The binder covers a helical surface of a CHP02436-containing protein from Gemmatimonadaceae, where nonpolar side chains lie among mostly acidic neighbors. The binder is a nanobody, and residues are numbered sequentially along each chain. All structures and binding changes here are computed predictions, not observations.

Target: MATGDFRDLIVWQRSQELLREVYRLNRQLPPEERYEMGSQLRRAAGSVSSNIAEGHSSAYRKVFLAQLSSAHASLKEVDNHLISAVTVGHLYPEDVADALALSDEVSRMLRVMRRKLGG

Starting binder, the initial lead: QVQLQESGGGLVQAGDSLRLSCAASGRLSNVIYVGWFRQAPGKEREFVAGIFLRIGGTHYADFVKGRFTISRDNVKNTVYLQMNSLKPEDTAVYYCAALTAKRGTYRFRSKYYWGQGTQVTVSS

Predicted starting complex, target first:
């Protein structure tokens, strides 16, 4: 495996796709939610990719593993906010379908990577 | 290519309970959500209840008012709708629908697949 740029990681690339989708969905939320649920959703999605990038840049396996676990936790937070938006009637299931599918892809990749690092 | 088969419908009295089943087969890995819908004669199809399969989040139409519960069995690939305290106005054909999201060339493609429906009739 190349030890180079984090931007070459497929998992990072997919997490960036998720972030883009989250920002697209944020424009569909009621204006009052932009600074409440929307803010939390954007922060969580950004944390997924930032934790991957920071962990990959580390010289230490244990630090990388910890950062991937944090990325996974942030991804669960993204899932929660997306489903909450449907539950309270801000979005329809089809609105969040792409984001949830991307989240599932990222989740599977994070699980594989964490396992390879001893997690 | 998801196939859905509803079962469990029938004729019951007001106040009775009934459990509908939606058995799924085919290419299930892309299914992210299952919803129950109903259609009474001369009316448009309306949402009843839905469940997100990966993490189990559920939501309901307002008219349900706690009378119905959606649940799933991942081993059997089946989603259930437990209907309690049935009323004559619940009389309808009940359909389950599966929402898939499959990666396409540029983005995911989402699509609903529908079952054939099961008749629920609630007499006074």
């Amino acid at each position: 495996m190349a030890t180079g740029d984090f931007r070459d990681l497929i998992v990072w690339q997919r997490s960036q796709e998720l972030l883009r989708e989250v920002y697209r969905l944020n424009r569909q939320l009621p204006p009052e939610e932009r600074y409440e649920m929307g803010s939390q959703l954007r922060r969580a999605a950004g944390s997924v990719s930032s934790n991957i990038a920071e962990g990959h840049s580390s010289a230490y396996r244990k630090v990388f593993l910890a950062q991937l676990s944090s990325a996974h936790a942030s991804l669960k937070e993204v899932d929660n906010h997306l489903i909450s938006a449907v539950t309270v009637g801000h979005l329809y299931p089809e609105d969040v379908a792409d984001a949830l599918a991307l989240s599932d892809e990222v989740s599977r990749m994070l699980r594989v990577m964490r396992r390879k690092l001893g997690g | 290519q998801v196939q859905l088969q509803e079962s469990g419908g029938g004729l019951v009295q007001a106040g009775d309970s009934l459990r509908l089943s939606c058995a799924a087969s085919g290419r299930l890995s892309n299914v992210i959500y299952v919803g129950w819908f109903r259609q009474a004669p001369g009316k448009e199809r309306e949402f009843v209840a839905g469940i997100f399969l990966r993490i189990g989040g559920t939501h309901y139409a307002d008219f349900v008012k706690g009378r119905f519960t959606i649940s799933r069995d991942n081993v059997k690939n089946t989603v259930y709708l437990q209907m309690n305290s049935l009323k004559p106005e619940d009389t309808a054909v009940y359909y389950c629908a599966a929402l898939t999201a499959k990666r396409g060339t540029y983005r995911f493609r989402s699509k609903y697949y529908w079952g054939q429906g099961t008749q629920v009739t609630v007499s006074s």

Step 1. Binder Leu99, in CDR3, packs against target Pro93, Glu94 and Ala97. Will L99Q let the binder engage the target more strongly?

Prediction: No, far less strongly, and no reliable pose emerges. A polar amide probably suits this patch of hydrocarbon poorly.

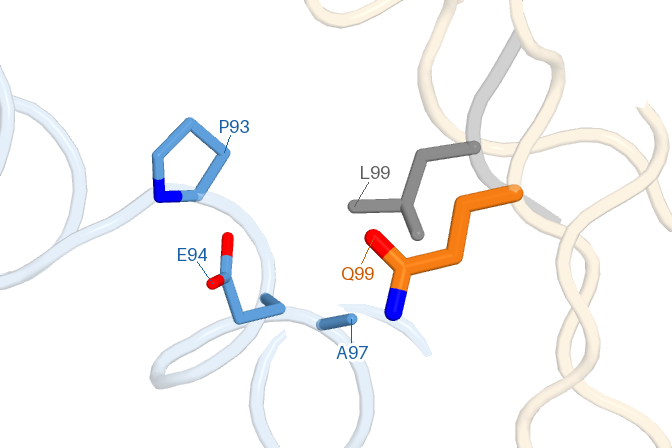
L99Q beside target Pro93, Glu94 and Ala97, with the old side chain gray, the new one orange and target residues blue. The close-ups each come from a single predicted structure, whose polar contacts are dashed; the description keeps to bonds found in a majority of the models.

Step 2. Binder Tyr33, in CDR1, rests on target Pro93. Is the Y33V variant a poorer binder than the current lead?

Prediction: Yes, a poorer binder. Valine only grazes Pro93, and added contacts from binder Ile32 and His59 apparently cannot replace a broad ring against the proline.

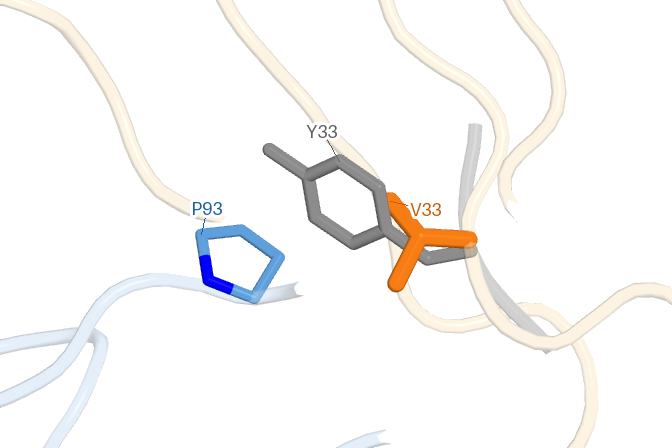
Y33V with target Pro93.

Step 3. Binder Phe52, in CDR2, nestles among target Ile83, Val86, Pro93, Val96 and Leu100. How would you characterize the outcome of F52L?

Prediction: Greatly impaired binding, with no dependable pose. Leucine is nonpolar too, but may be too small to span this cluster.

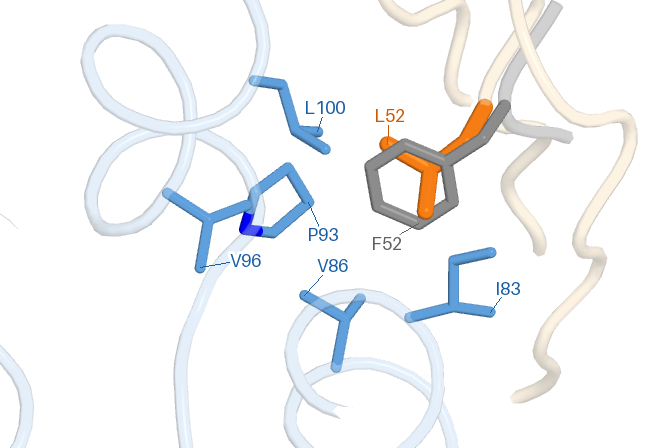
F52L with target Ile83, Val86, Pro93, Val96 and Leu100.

Step 4. Binder Ser110, in CDR3, just brushes target Ala97. What's the binding verdict on S110A?

Prediction: Unfavorable, with weaker binding. Alanine lightly touches target Glu94 and Ala97, and these contacts do not explain the loss.

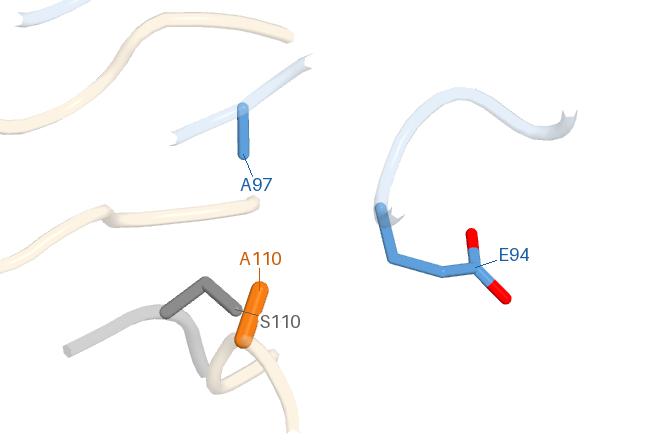
S110A with target Glu94 and Ala97.

Step 5. Binder Phe52 sits in the nonpolar cluster, Ile55 meets target Asp79 and Ile83, and Ser110 skims target Ala97. Is F52W+I55F+S110W likely to make the binder stickier?

Prediction: Yes, likely stickier, and this becomes the current lead. Trp52 keeps the same partners, Phe55 also reaches target Leu100, and Trp110 lies against target Glu94, although binder Arg54 stops packing on target Asp104. Larger rings plausibly bury more surface, but no single substitution can be credited.

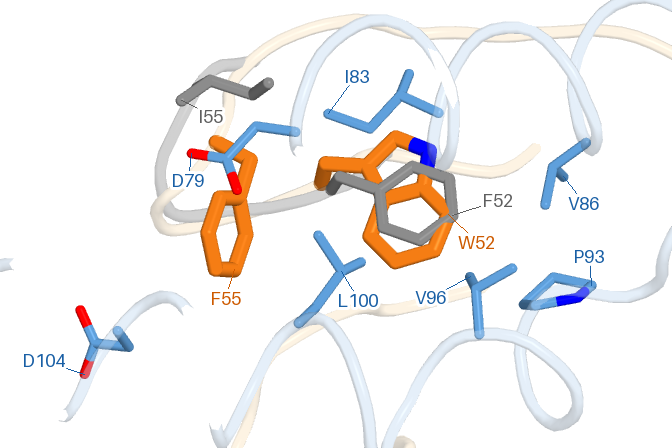
F52W and I55F with target residues including Asp79, Ile83, Pro93 and Leu100.

Step 6. In CDR3, binder Phe108 contacts target Asp98, Ala101, Leu102 and Glu105, while Tyr112 packs against and hydrogen-bonds to target Glu94. Suppose F108L+Y112F were present. Would binding be poorer?

Prediction: Yes, far poorer, and the pose is uncertain. Losing the ring at 108, the hydroxyl at 112, or both could be responsible.

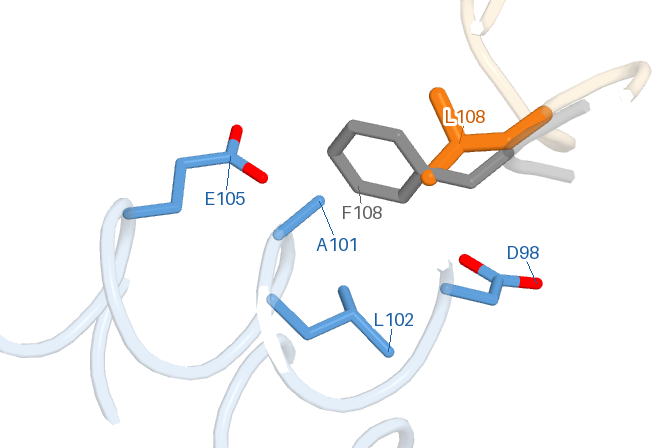
F108L with target Asp98, Ala101, Leu102 and Glu105.

Step 7. Binder Phe108 has target Glu105 among its packing partners. Will F108Y let the binder engage the target more strongly?

Prediction: Yes, more strongly, so the current lead takes on F108Y. Tyrosine retains the packing on target Asp98, Ala101 and Leu102 and hydrogen-bonds to Glu105. That bond seems to outweigh the loss of binder Arg103's salt bridge to the same glutamate.

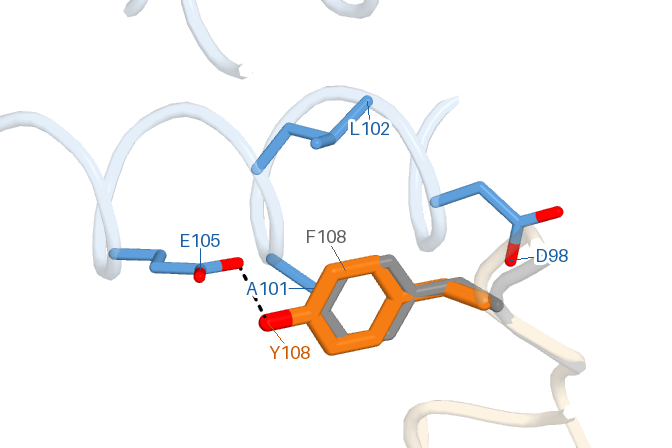
F108Y with target Asp98, Ala101, Leu102 and Glu105.

Step 8. Binder Tyr33 and Trp52 both touch target Pro93, and Trp52 covers the rest of the nonpolar cluster. Is the Y33F+W52R variant a poorer binder than the current lead?

Prediction: Yes, a much poorer binder, without a trustworthy pose. Burying arginine's charge among nonpolar residues is the likelier cause, though the lost hydroxyl at 33 may contribute.

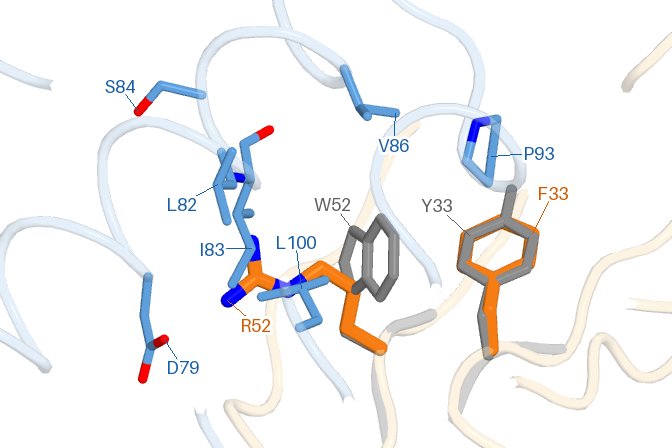
Y33F+W52R overlaid on the lead's pose, near target Ile83, Val86, Pro93 and Leu100.

Step 9. In the current lead, binder Phe55 touches target Asp79, Ile83, Leu100 and Asp104, and Leu99 touches target Pro93, Glu94 and Ala97. How would you characterize the outcome of F55P+L99T?

Prediction: Severely impaired binding, with no convincing pose. Proline may distort CDR2, and threonine is shorter and more polar than leucine, so either could be at fault.

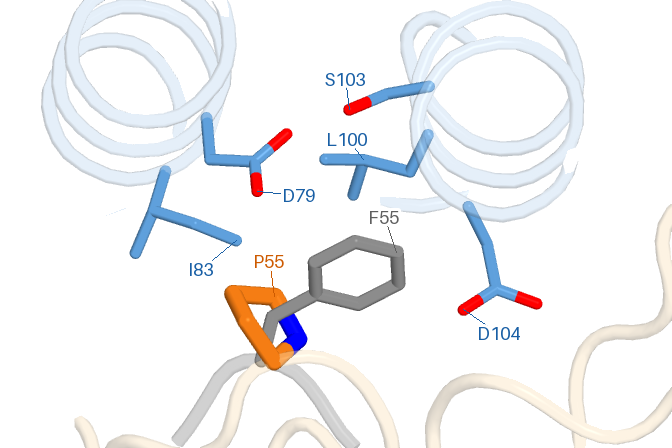
F55P with target Asp79, Ile83, Leu100 and Asp104.

Step 10. Binder Phe55 lies between target Ile83 and Leu100 and the acidic Asp79 and Asp104. What's the binding verdict on F55Q?

Prediction: Indifferent, with no real change, and the lead keeps Phe55. Glutamine packs against Asp79 and Leu100 and hydrogen-bonds to the Leu100 backbone, while binder Arg107 gains a salt bridge to target Glu21. Polar contacts may offset the lost ring at this mixed site.

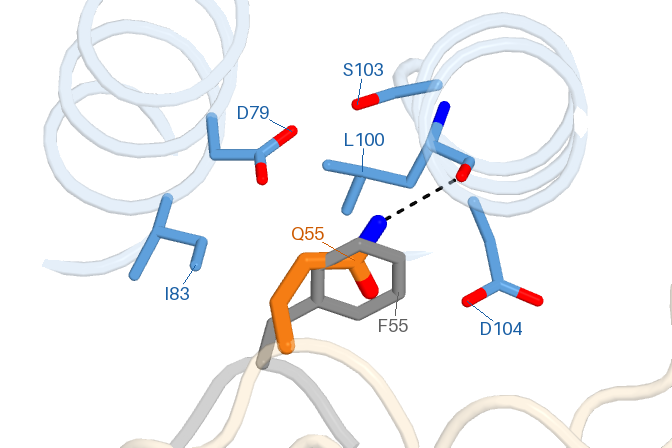
F55Q with target Asp79, Ile83, Leu100 and Asp104.

Step 11. Binder Ile32, in CDR1, rests on target Ala97, Phe55 lies by target Ile83 and Leu100, and Tyr108 bonds to target Glu105. Is I32D+F55I+Y108L likely to make the binder stickier?

Prediction: No, likely far less sticky, and no pose is well supported. The substitutions bring a negative charge toward an acidic surface and remove two rings and a hydrogen bond, but their effects cannot be separated.

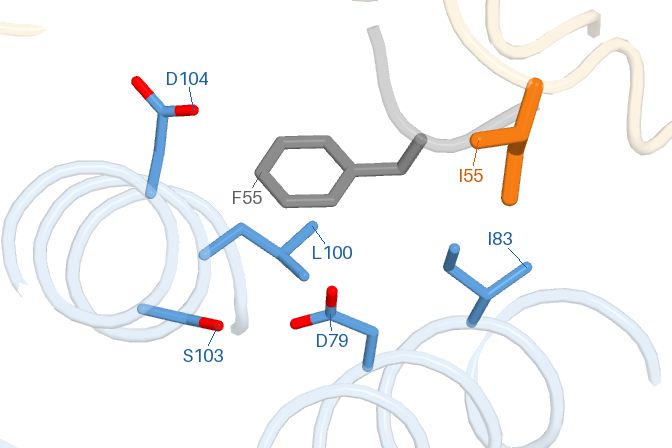
F55I with target Asp79, Ile83, Leu100 and Asp104.

Step 12. Binder Tyr106, in CDR3, makes only glancing contact with target Glu17. Suppose Y106G were present. Would binding be poorer?

Prediction: Yes, far poorer. Glycine makes no lasting contact, and packing is lost between binder Phe55 and target Asp104 and between binder Ala101 and target Ala97. These changes hardly explain so large a drop; the tyrosine may brace CDR3, which glycine would loosen.

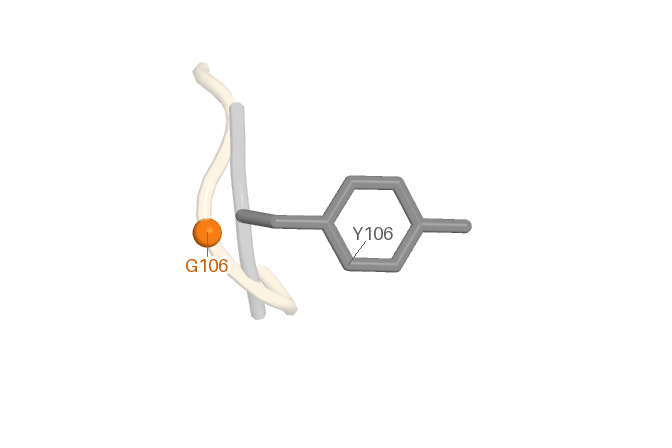
Y106G, with no target residue near enough to draw.

Step 13. Binder Ser29, in CDR1, has no steady partner on the target. Will S29P let the binder engage the target more strongly?

Prediction: No, about as strongly, and Ser29 stays. Proline also makes no stable contact. Binder Ile32 and Arg54 gain packing while Phe55, His59 and Ala101 lose some, in what looks like an even trade.

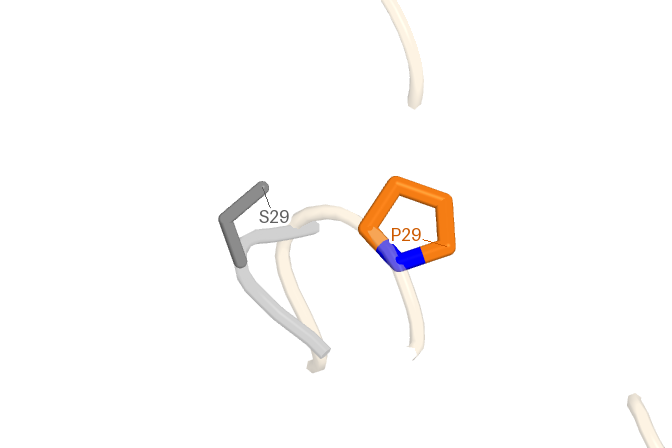
S29P with the earlier binder overlaid on the new pose and no target residue near enough to draw.

Step 14. In CDR2, binder Gly56 grazes target Ile83 and Gly57 has no regular contact. Is the G56D+G57A variant a poorer binder than the current lead?

Prediction: No, it is a better binder and becomes the current lead. Asp56 has no steady target partner and Ala57 only brushes Ile83. However, binder Arg54 gains a salt bridge to target Asp79 and packs on Asp104, which Phe55 releases. Replacing the glycines may settle the loop in a shape that positions the arginine well.

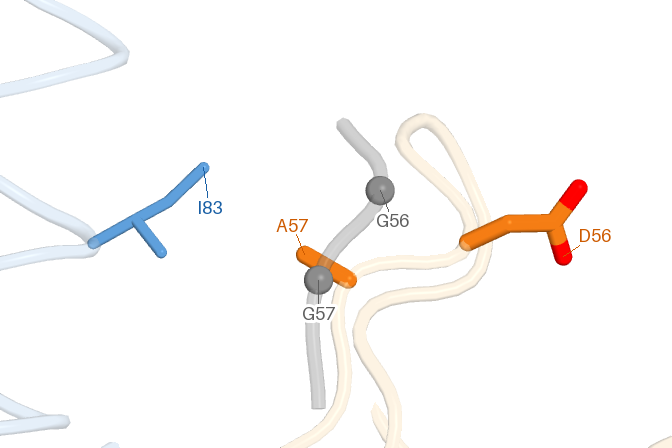
G56D and G57A with target Ile83.

Step 15. Binder Ala101, in CDR3, lightly touches the target's Ala97 and Ala101. How would you characterize the outcome of A101W?

Prediction: Impaired binding. The new tryptophan finds no stable partner. Binder Trp110 gains contacts, but Leu99 leaves target Ala97 and Arg103 loses target Arg14 and Glu17, suggesting that the bulk shifts CDR3.

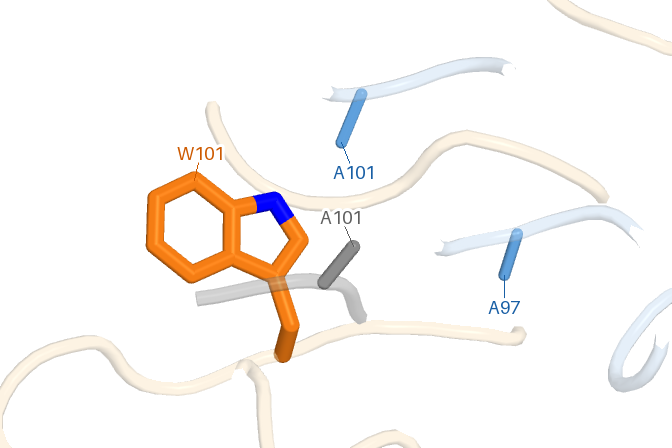
A101W with target Ala97 and Ala101.

Step 16. Binder Leu99 still sits against target Pro93, Glu94 and Ala97. What's the binding verdict on L99F?

Prediction: Unfavorable, with much weaker binding. Phenylalanine keeps Glu94 and Ala97 but loses Pro93. Binder Tyr108 and Trp110 each give up packing, despite new hydrogen bonds. Taken with L99Q, this suggests that the site needs leucine's shape as well as its nonpolar character.

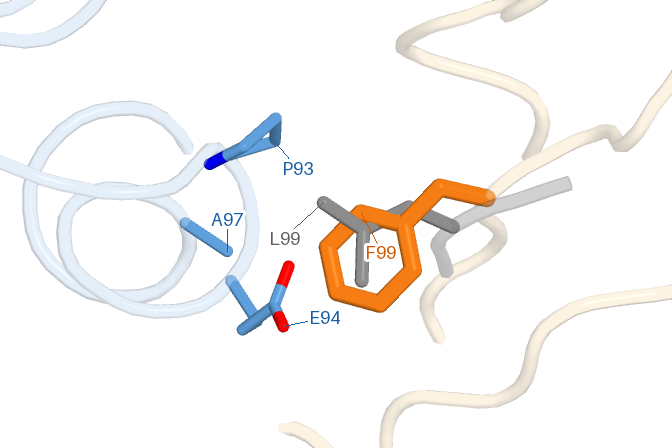
L99F with target Pro93, Glu94 and Ala97.

Step 17. Binder Ala57 skims target Ile83, and Leu99 packs beside target Pro93. Is A57G+L99F likely to make the binder stickier?

Prediction: No, likely far less sticky, with the pose unresolved. L99F alone already carries a large predicted penalty, so the role of A57G is unclear.

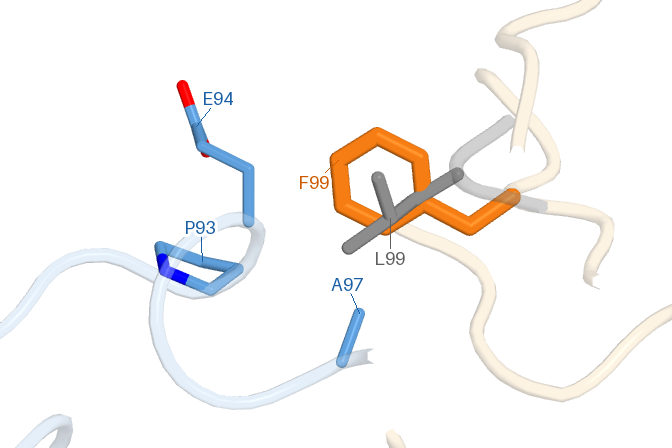
L99F with target Pro93, Glu94 and Ala97.

Step 18. Binder Tyr112 lies against target Glu94 and hydrogen-bonds to it. Suppose Y112D were present. Would binding be poorer?

Prediction: Yes, far poorer. Aspartate holds no target contact, binder Tyr108 slips off target Asp98, and binder Arg103 swaps target Arg14 and Glu17 for Glu105. A short carboxylate probably cannot replace the ring and hydroxyl, and may repel Glu94.

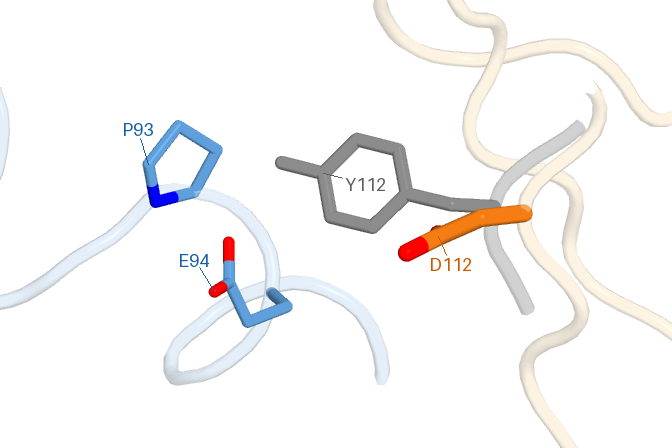
Y112D with target Pro93 and Glu94.

The best design overall is the lead from step 14, carrying F52W+I55F+G56D+G57A+F108Y+S110W. It has a confidently modelled interface and is predicted to bind far more strongly than the starting binder.

Final binder: QVQLQESGGGLVQAGDSLRLSCAASGRLSNVIYVGWFRQAPGKEREFVAGIWLRFDATHYADFVKGRFTISRDNVKNTVYLQMNSLKPEDTAVYYCAALTAKRGTYRYRWKYYWGQGTQVTVSS

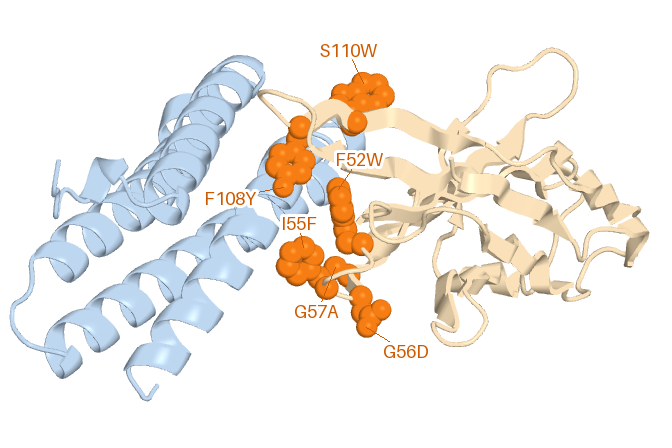
The final complex, with the target pale blue, the binder pale orange and side chains that differ from the start as orange spheres.

For this target, the predictions favor a large aromatic at binder position 52 over target Ile83, Val86, Pro93, Val96 and Leu100, with binder Tyr33 and Leu99 also against Pro93. They favor tyrosines at 108 and 112, which combine packing with hydrogen bonds to target Glu105 and Glu94. Binder Tyr106 is worth keeping despite its slight contact, and position 55 accepts phenylalanine or glutamine. Binder Trp110 and the Asp56 and Ala57 pair, which accompanies Arg54 bridging target Asp79 and Asp104, are supported only within combined substitutions.

The predictions argue against shrinking binder residues 33, 52 or 106, putting an amide or a ring at 99, adding bulk at 101, or placing an acid at 112 opposite target Glu94.